The binder covers a mostly helical surface of NHP2-like protein 1, where a patch of nonpolar side chains and a histidine lies between a polar, partly basic helix and several acidic residues. The binder is a helical miniprotein of 63 residues.

Target sequence: MTEADVNLKAYPLADAHLTKKLLDLVQQSCNYKQLRKGANEATKTLNRGISEFIVMAADAEPLEIILHLPLLCEDKNVPYVFVRSKQALGRACGVSRPVIACSVTIKEGSQLKQQIQSIQQSIERLLV

Starting binder: GPEDDYSYEAIARYLAREVRRLRREGRDREAAELLARYKRAMERVKEPYRRLFFRFLERFLAQ

All structures and outcomes here are computed, so they are plausible predictions that no measurement has confirmed.

## Y14S

Q: What does Y14S, in the binder's first helix, do to the starting design?

A: Predicted affinity falls. Tyr14 lies against target His68, Leu71 and Leu72 and hydrogen-bonds to Asp75, whereas the serine variant cannot be placed reliably. Serine is probably too small and polar to cover this patch. The starting design remains the running best.

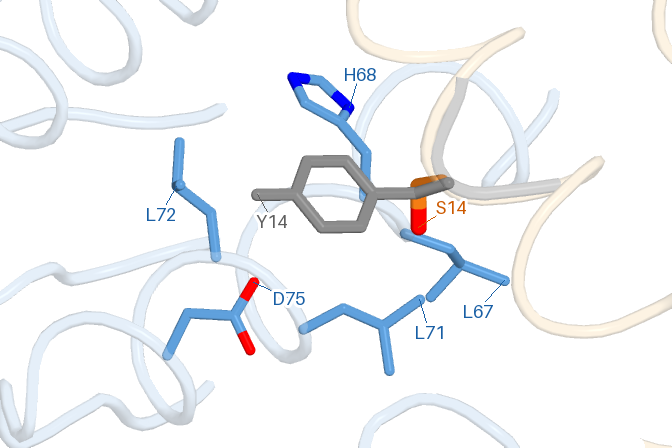
Y14S beside target His68, Leu71, Leu72 and Asp75, with the old side chain gray, the new one orange and target residues blue. These views use one predicted model apiece and draw its polar contacts as dashes; only those that persist from model to model count as bonds in the text.

## A41K

Q: How does A41K, in the second helix, fare?

A: It lowers predicted affinity and is dropped. Ala41 sits against target Pro62 and Glu64, and with lysine the binding mode becomes uncertain. A positive charge might seem to suit this acidic region, but there may be too little room for a long side chain.

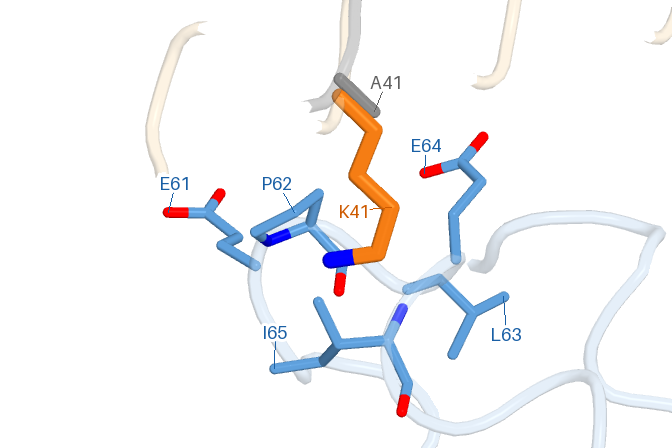
A41K overlaid on the earlier pose, near target Glu61, Pro62 and Glu64.

## S7L

Q: What follows from S7L, early in the first helix?

A: Predicted affinity rises sharply. Ser7 touches and hydrogen-bonds to target Asn40. Leucine still touches Asn40, with a hydrogen bond involving the backbone, and also reaches target Ala39. The added nonpolar packing probably outweighs the contacts lost elsewhere, including that of binder Ala10 with target His68. This variant becomes the running best.

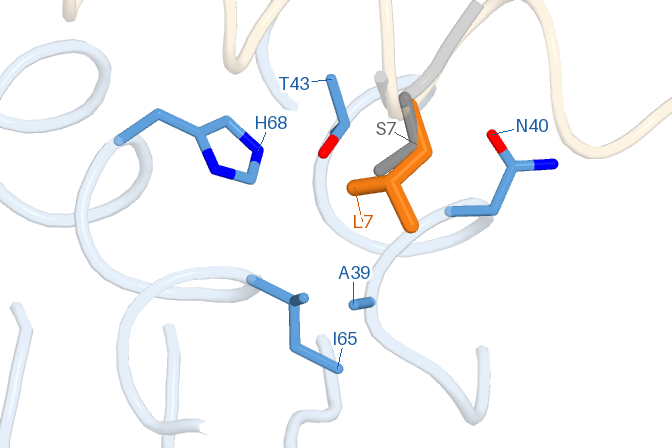
S7L with target Ala39, Asn40, Thr43, Ile65 and His68.

## Y6E

Q: One position earlier, what is the effect of Y6E?

A: A large fall in predicted affinity, so tyrosine stays. Tyr6 rests on target Thr43, Lys44 and Asn47. Glutamate keeps the Lys44 contact and a hydrogen bond to Asn47 but covers less, and binder Tyr14 loses target Leu72 and its bond to Asp75. In this sequence, nothing seems to repay those losses.

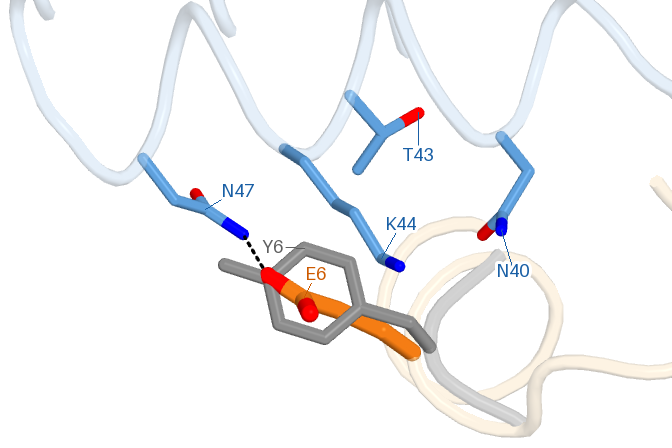
Y6E facing target Thr43, Lys44 and Asn47.

## L7D

Q: How does the running best respond to L7D?

A: Its predicted affinity falls steeply. Leucine's fit against target Ala39 and Asn40 gives way to a complex too uncertain to interpret. Aspartate is similar in shape but charged, and likely costly to strip of water here. Leu7 is kept.

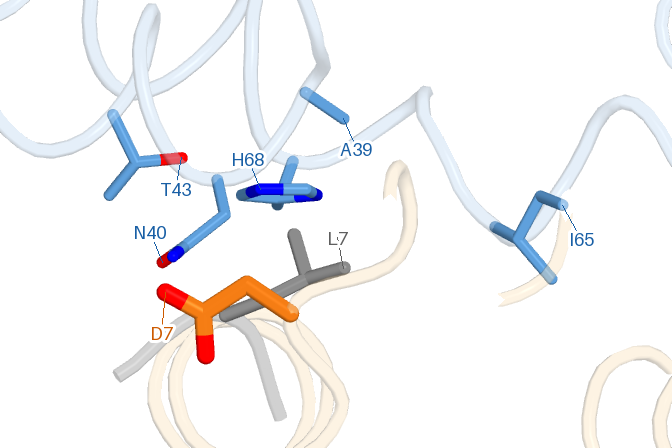
L7D near target Ala39, Asn40 and Ile65.

## R17N

Q: Further along the first helix, what does R17N do?

A: Predicted affinity falls, and Arg17 is retained. Arginine forms a salt bridge with target Asp75, while asparagine makes no lasting contact. The shorter, neutral side chain presumably cannot replace that pairing.

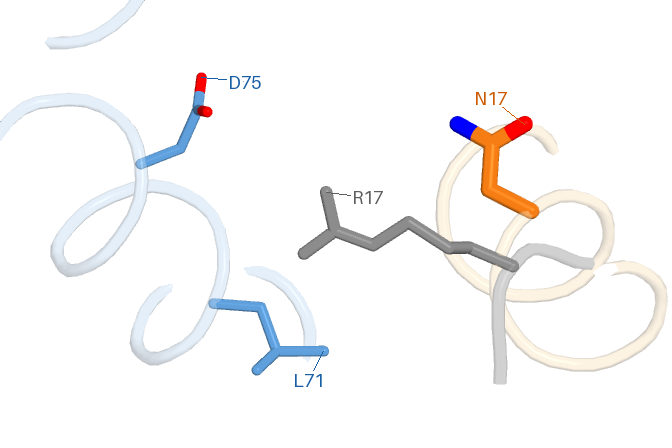
R17N opposite target Leu71 and Asp75.

## D4E+R51E

Q: What comes of D4E+R51E, in the opening loop and third helix?

A: Predicted affinity rises, and both substitutions carry forward. Binder residue 4 only grazes target Asn40 before and after, and residue 51 has no stable contact in either form. Binder Glu3, however, gains a salt bridge with target Lys44. The benefit may be indirect, and neither substitution can be credited alone.

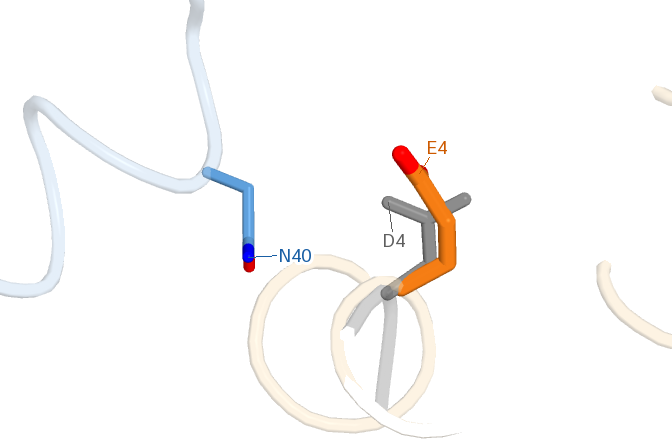
D4E next to target Asn40.

## R17M+R37W

Q: What happens when R17M+R37W makes two arginines hydrophobic?

A: Predicted affinity falls a long way, and the pair is discarded. Arg17 pairs with target Asp75, and Arg37, in the second helix, touches target Glu64. The variant has no dependable placement. Removing positive charges beside two acids is a plausible cause, as is tryptophan's bulk.

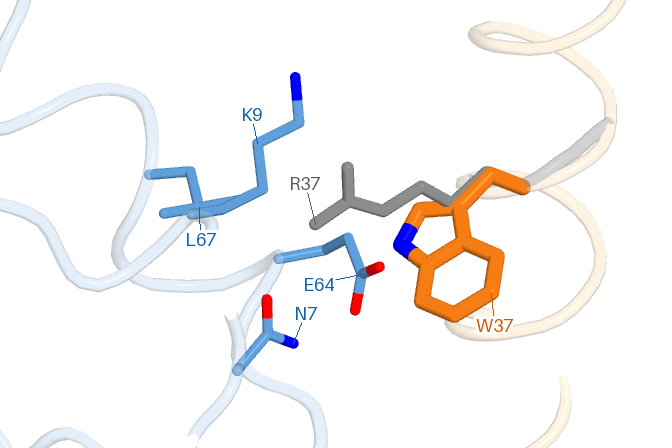
R37W overlaid on the earlier pose, near target Lys9, Glu64 and Leu67.

## Y14V+R37H

Q: Where does Y14V+R37H leave the design?

A: Predicted affinity is about unchanged, so the running best stands. Valine loses the hydrogen bond to target Asp75 but still covers His68, Leu71 and Leu72. Binder His37 adds a hydrogen bond to target Glu64, and binder Met42 now meets target Glu64 and Ile65, while binder Ala41 leaves target Pro62. Gains may offset losses, and the contrast with serine suggests that nonpolar coverage matters at position 14.

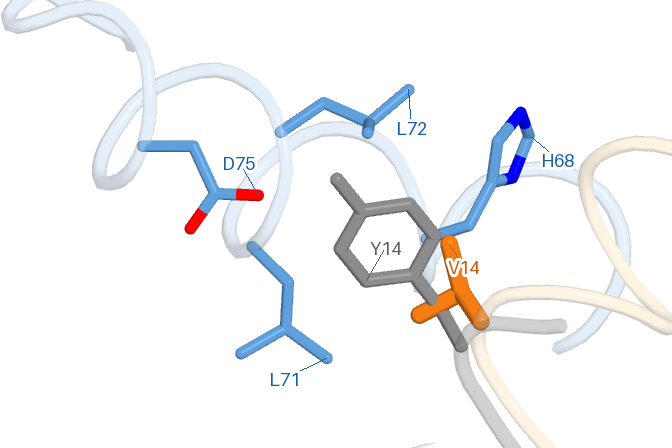
Y14V with target His68, Leu71, Leu72 and Asp75.

## A10E+Y14E+A41W

Q: What about A10E+Y14E+A41W, spanning the first two helices?

A: Predicted affinity falls heavily, and none is kept. No trustworthy complex emerges. Ala10 only brushes target Thr43 and His68, but Tyr14 covers the target's leucines and Ala41 fits against its Pro62 and Glu64. Charge on the nonpolar patch and crowding at position 41 could each contribute.

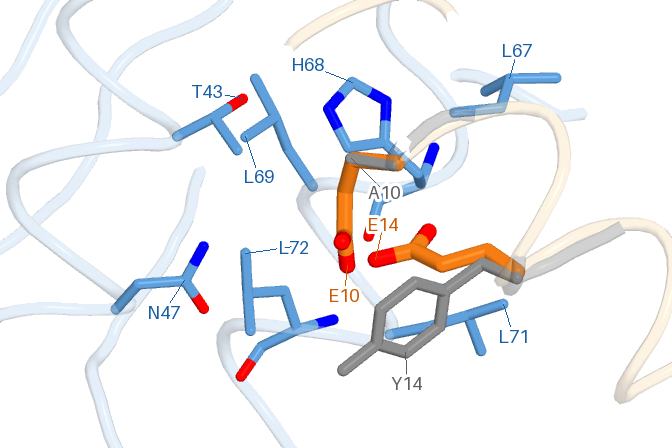
A10E+Y14E overlaid on the earlier pose, near target Thr43, His68, Leu71 and Leu72.

## L7Y+A41M

Q: How does L7Y+A41M compare with the running best?

A: Predicted affinity is far lower, and the variant is set aside. Leu7 fits against target Ala39 and Asn40, and Ala41 against target Pro62 and Glu64. With both enlarged, the binder's position is unresolved. Either site may be overfilled.

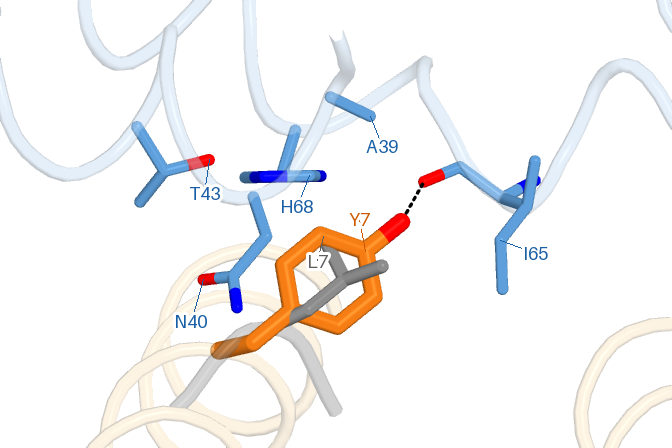
L7Y among target Ala39, Asn40, Ile65 and His68.

## E4G+L7M+Y14F

Q: What does E4G+L7M+Y14F bring?

A: A steep fall in predicted affinity, leaving the running best in place. Met7 keeps leucine's contacts and adds target Ile65. Phe14 gains target Val6 but loses Leu72 and, lacking a hydroxyl, the bond to Asp75. Gly4 still skims target Asn40, while binder Glu3 loses its bridge to target Lys44. A looser loop or a shifted ring may be responsible, but the three effects cannot be separated.

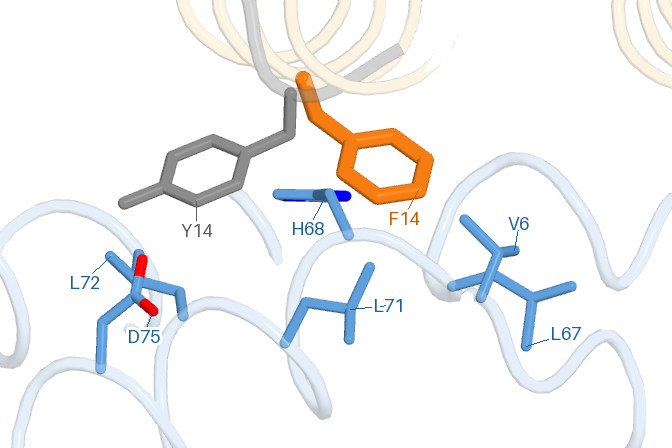
Y14F with target Val6, His68, Leu71, Leu72 and Asp75.

## D5E+Y6E+R13K

Q: Within the first helix, what is the result of D5E+Y6E+R13K?

A: Predicted affinity rises, and all three enter the running best. Glu6 gives up tyrosine's contact with target Thr43, keeps Lys44 and the Asn47 hydrogen bond, and now forms a salt bridge with Arg48. Binder Glu5 and Lys13, like their predecessors, make no persistent contact. Binder Glu4, Ala10 and Leu34 settle onto target Asn40, His68 and Leu8 respectively, although binder Glu3 loses its salt bridge.

Y6E alone, in an earlier sequence, lacks the Arg48 bridge and does badly, so its value seems to depend on the surrounding residues.

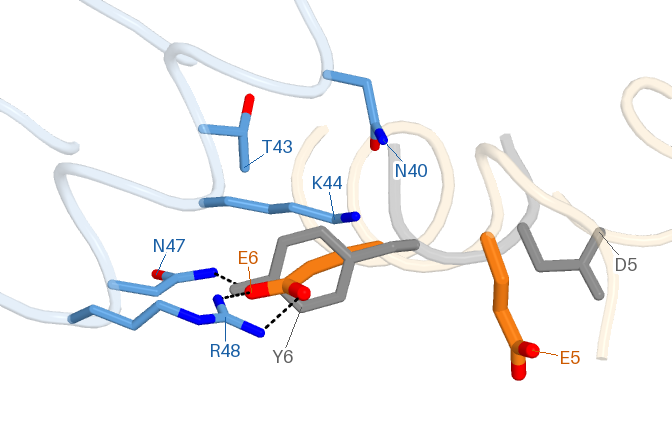
D5E+Y6E near target Lys44, Asn47 and Arg48.

## I11V

Q: What does I11V, the removal of one carbon from the first helix, do?

A: Predicted affinity falls sharply, so Ile11 stays. Both side chains touch target Ile65 and His68, and the only contact lost is between binder Leu34 and target Leu8. The contacts hardly explain so large an effect, though valine may fill the space less snugly.

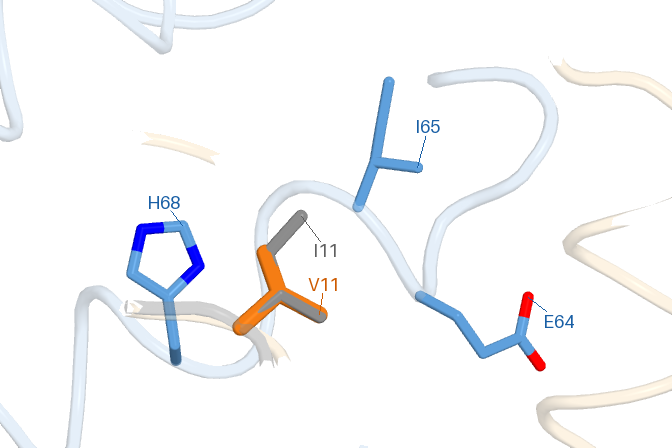
I11V against target Glu64, Ile65 and His68.

## R17F+A41T

Q: Which way does R17F+A41T move the design?

A: Predicted affinity falls greatly, and neither substitution survives. The variant finds no convincing orientation. Phenylalanine cannot reproduce arginine's salt bridge with target Asp75, and branched threonine may crowd target Pro62 and Glu64 where alanine fits.

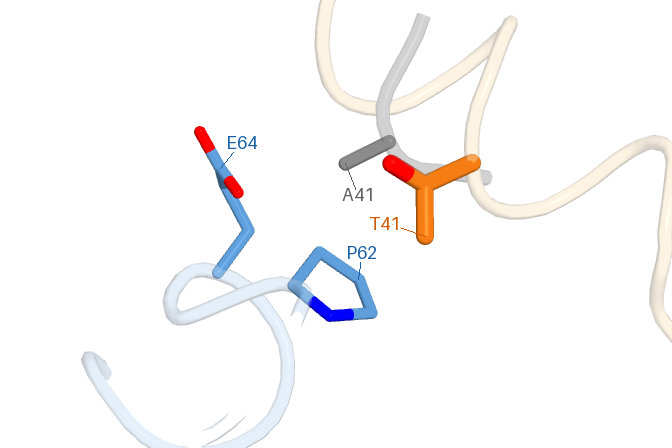
A41T beside target Pro62 and Glu64.

## Y38K+R44Y

Q: In the second helix, how does Y38K+R44Y turn out?

A: The fall in predicted affinity is large, and the running best holds. Tyr38 leans on target Glu64, while Arg44 pairs with target Glu61 and touches Pro62. The new contacts cannot be read with confidence, but the ring and the positive charge apparently cannot trade places.

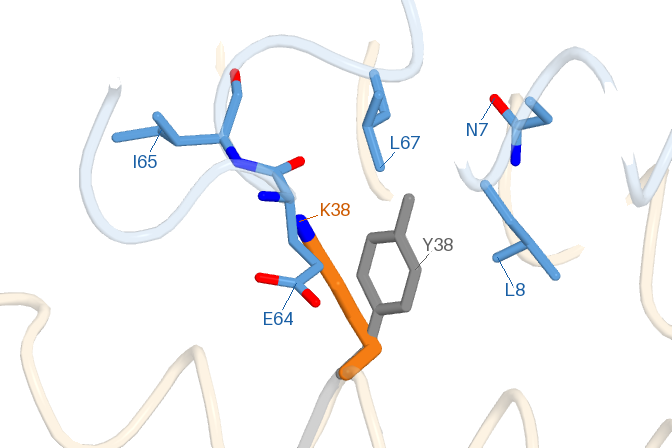
Y38K overlaid on the earlier pose, near target Leu8, Glu64 and Ile65.

## E3Q+E6F

Q: Near the binder's N-terminus, what follows from E3Q+E6F?

A: Predicted affinity falls, so both glutamates remain. Gln3 preserves the backbone hydrogen bond to target Asn40. Phe6 still touches target Lys44 but loses the bonds to Asn47 and Arg48, a likely cost. Binder Arg37 also loses its hydrogen bond to the backbone of target Leu8 and approaches target Lys9, which may repel it.

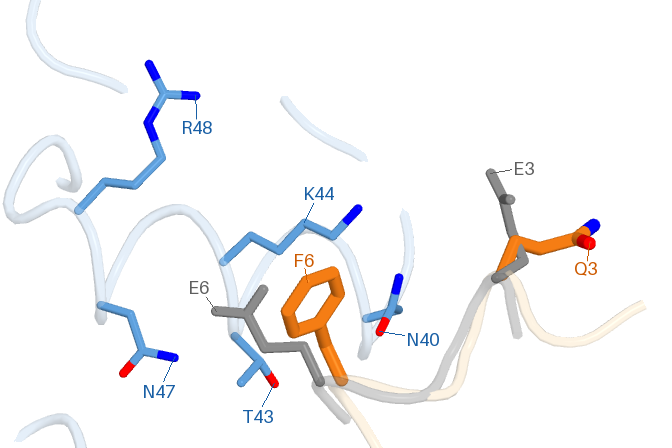
E3Q+E6F with target Asn40, Lys44, Asn47 and Arg48.

## E6Y+R17K

Q: What is the outcome of E6Y+R17K?

A: Predicted affinity falls, and the pair is not adopted. Lys17 maintains the salt bridge with target Asp75. Tyr6 regains target Thr43 and keeps the Asn47 hydrogen bond, but loses Arg48. Binder Glu3 recovers its bridge to target Lys44, while binder Glu4, Ala10 and Arg37 each lose a contact. The missing Arg48 bridge may matter, though lysine could share the responsibility.

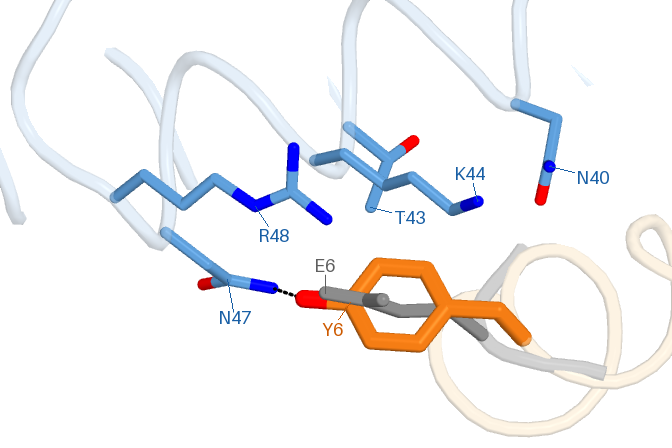
E6Y facing target Thr43, Lys44, Asn47 and Arg48.

## The resulting design

The overall best carries D4E+D5E+Y6E+S7L+R13K+R51E. Its predicted affinity is far above that of the start, and its interface is modelled with confidence.

Final binder: GPEEEELYEAIAKYLAREVRRLRREGRDREAAELLARYKRAMERVKEPYRELFFRFLERFLAQ

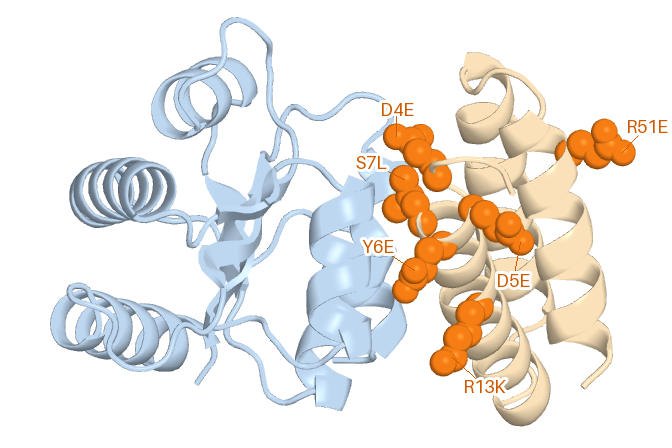
The final complex, with the target pale blue, the binder pale orange and side chains that differ from the start as orange spheres.

The predictions favor a closely fitted nonpolar stripe on the binder's first helix: leucine at 7 against target Ala39 and Asn40, isoleucine at 11 against target Ile65 and His68, and tyrosine at 14 over target His68, Leu71 and Leu72. Valine at 14 is tolerated alongside R37H.

Around that stripe they favor complementary charges, with binder Arg17, Arg37 and Arg44 meeting target Asp75, Glu64 and Glu61 respectively. Glutamate suits binder position 6 in a sequence where it reaches target Arg48. The second helix does best keeping Tyr38 and the small Ala41 against target Glu64.

The predictions argue against aspartate at binder position 7, a shorter side chain at 11, serine at 14 and loss of the positive charge at 17. Every variant with a larger residue at 41 also loses predicted affinity, although only lysine is tested alone.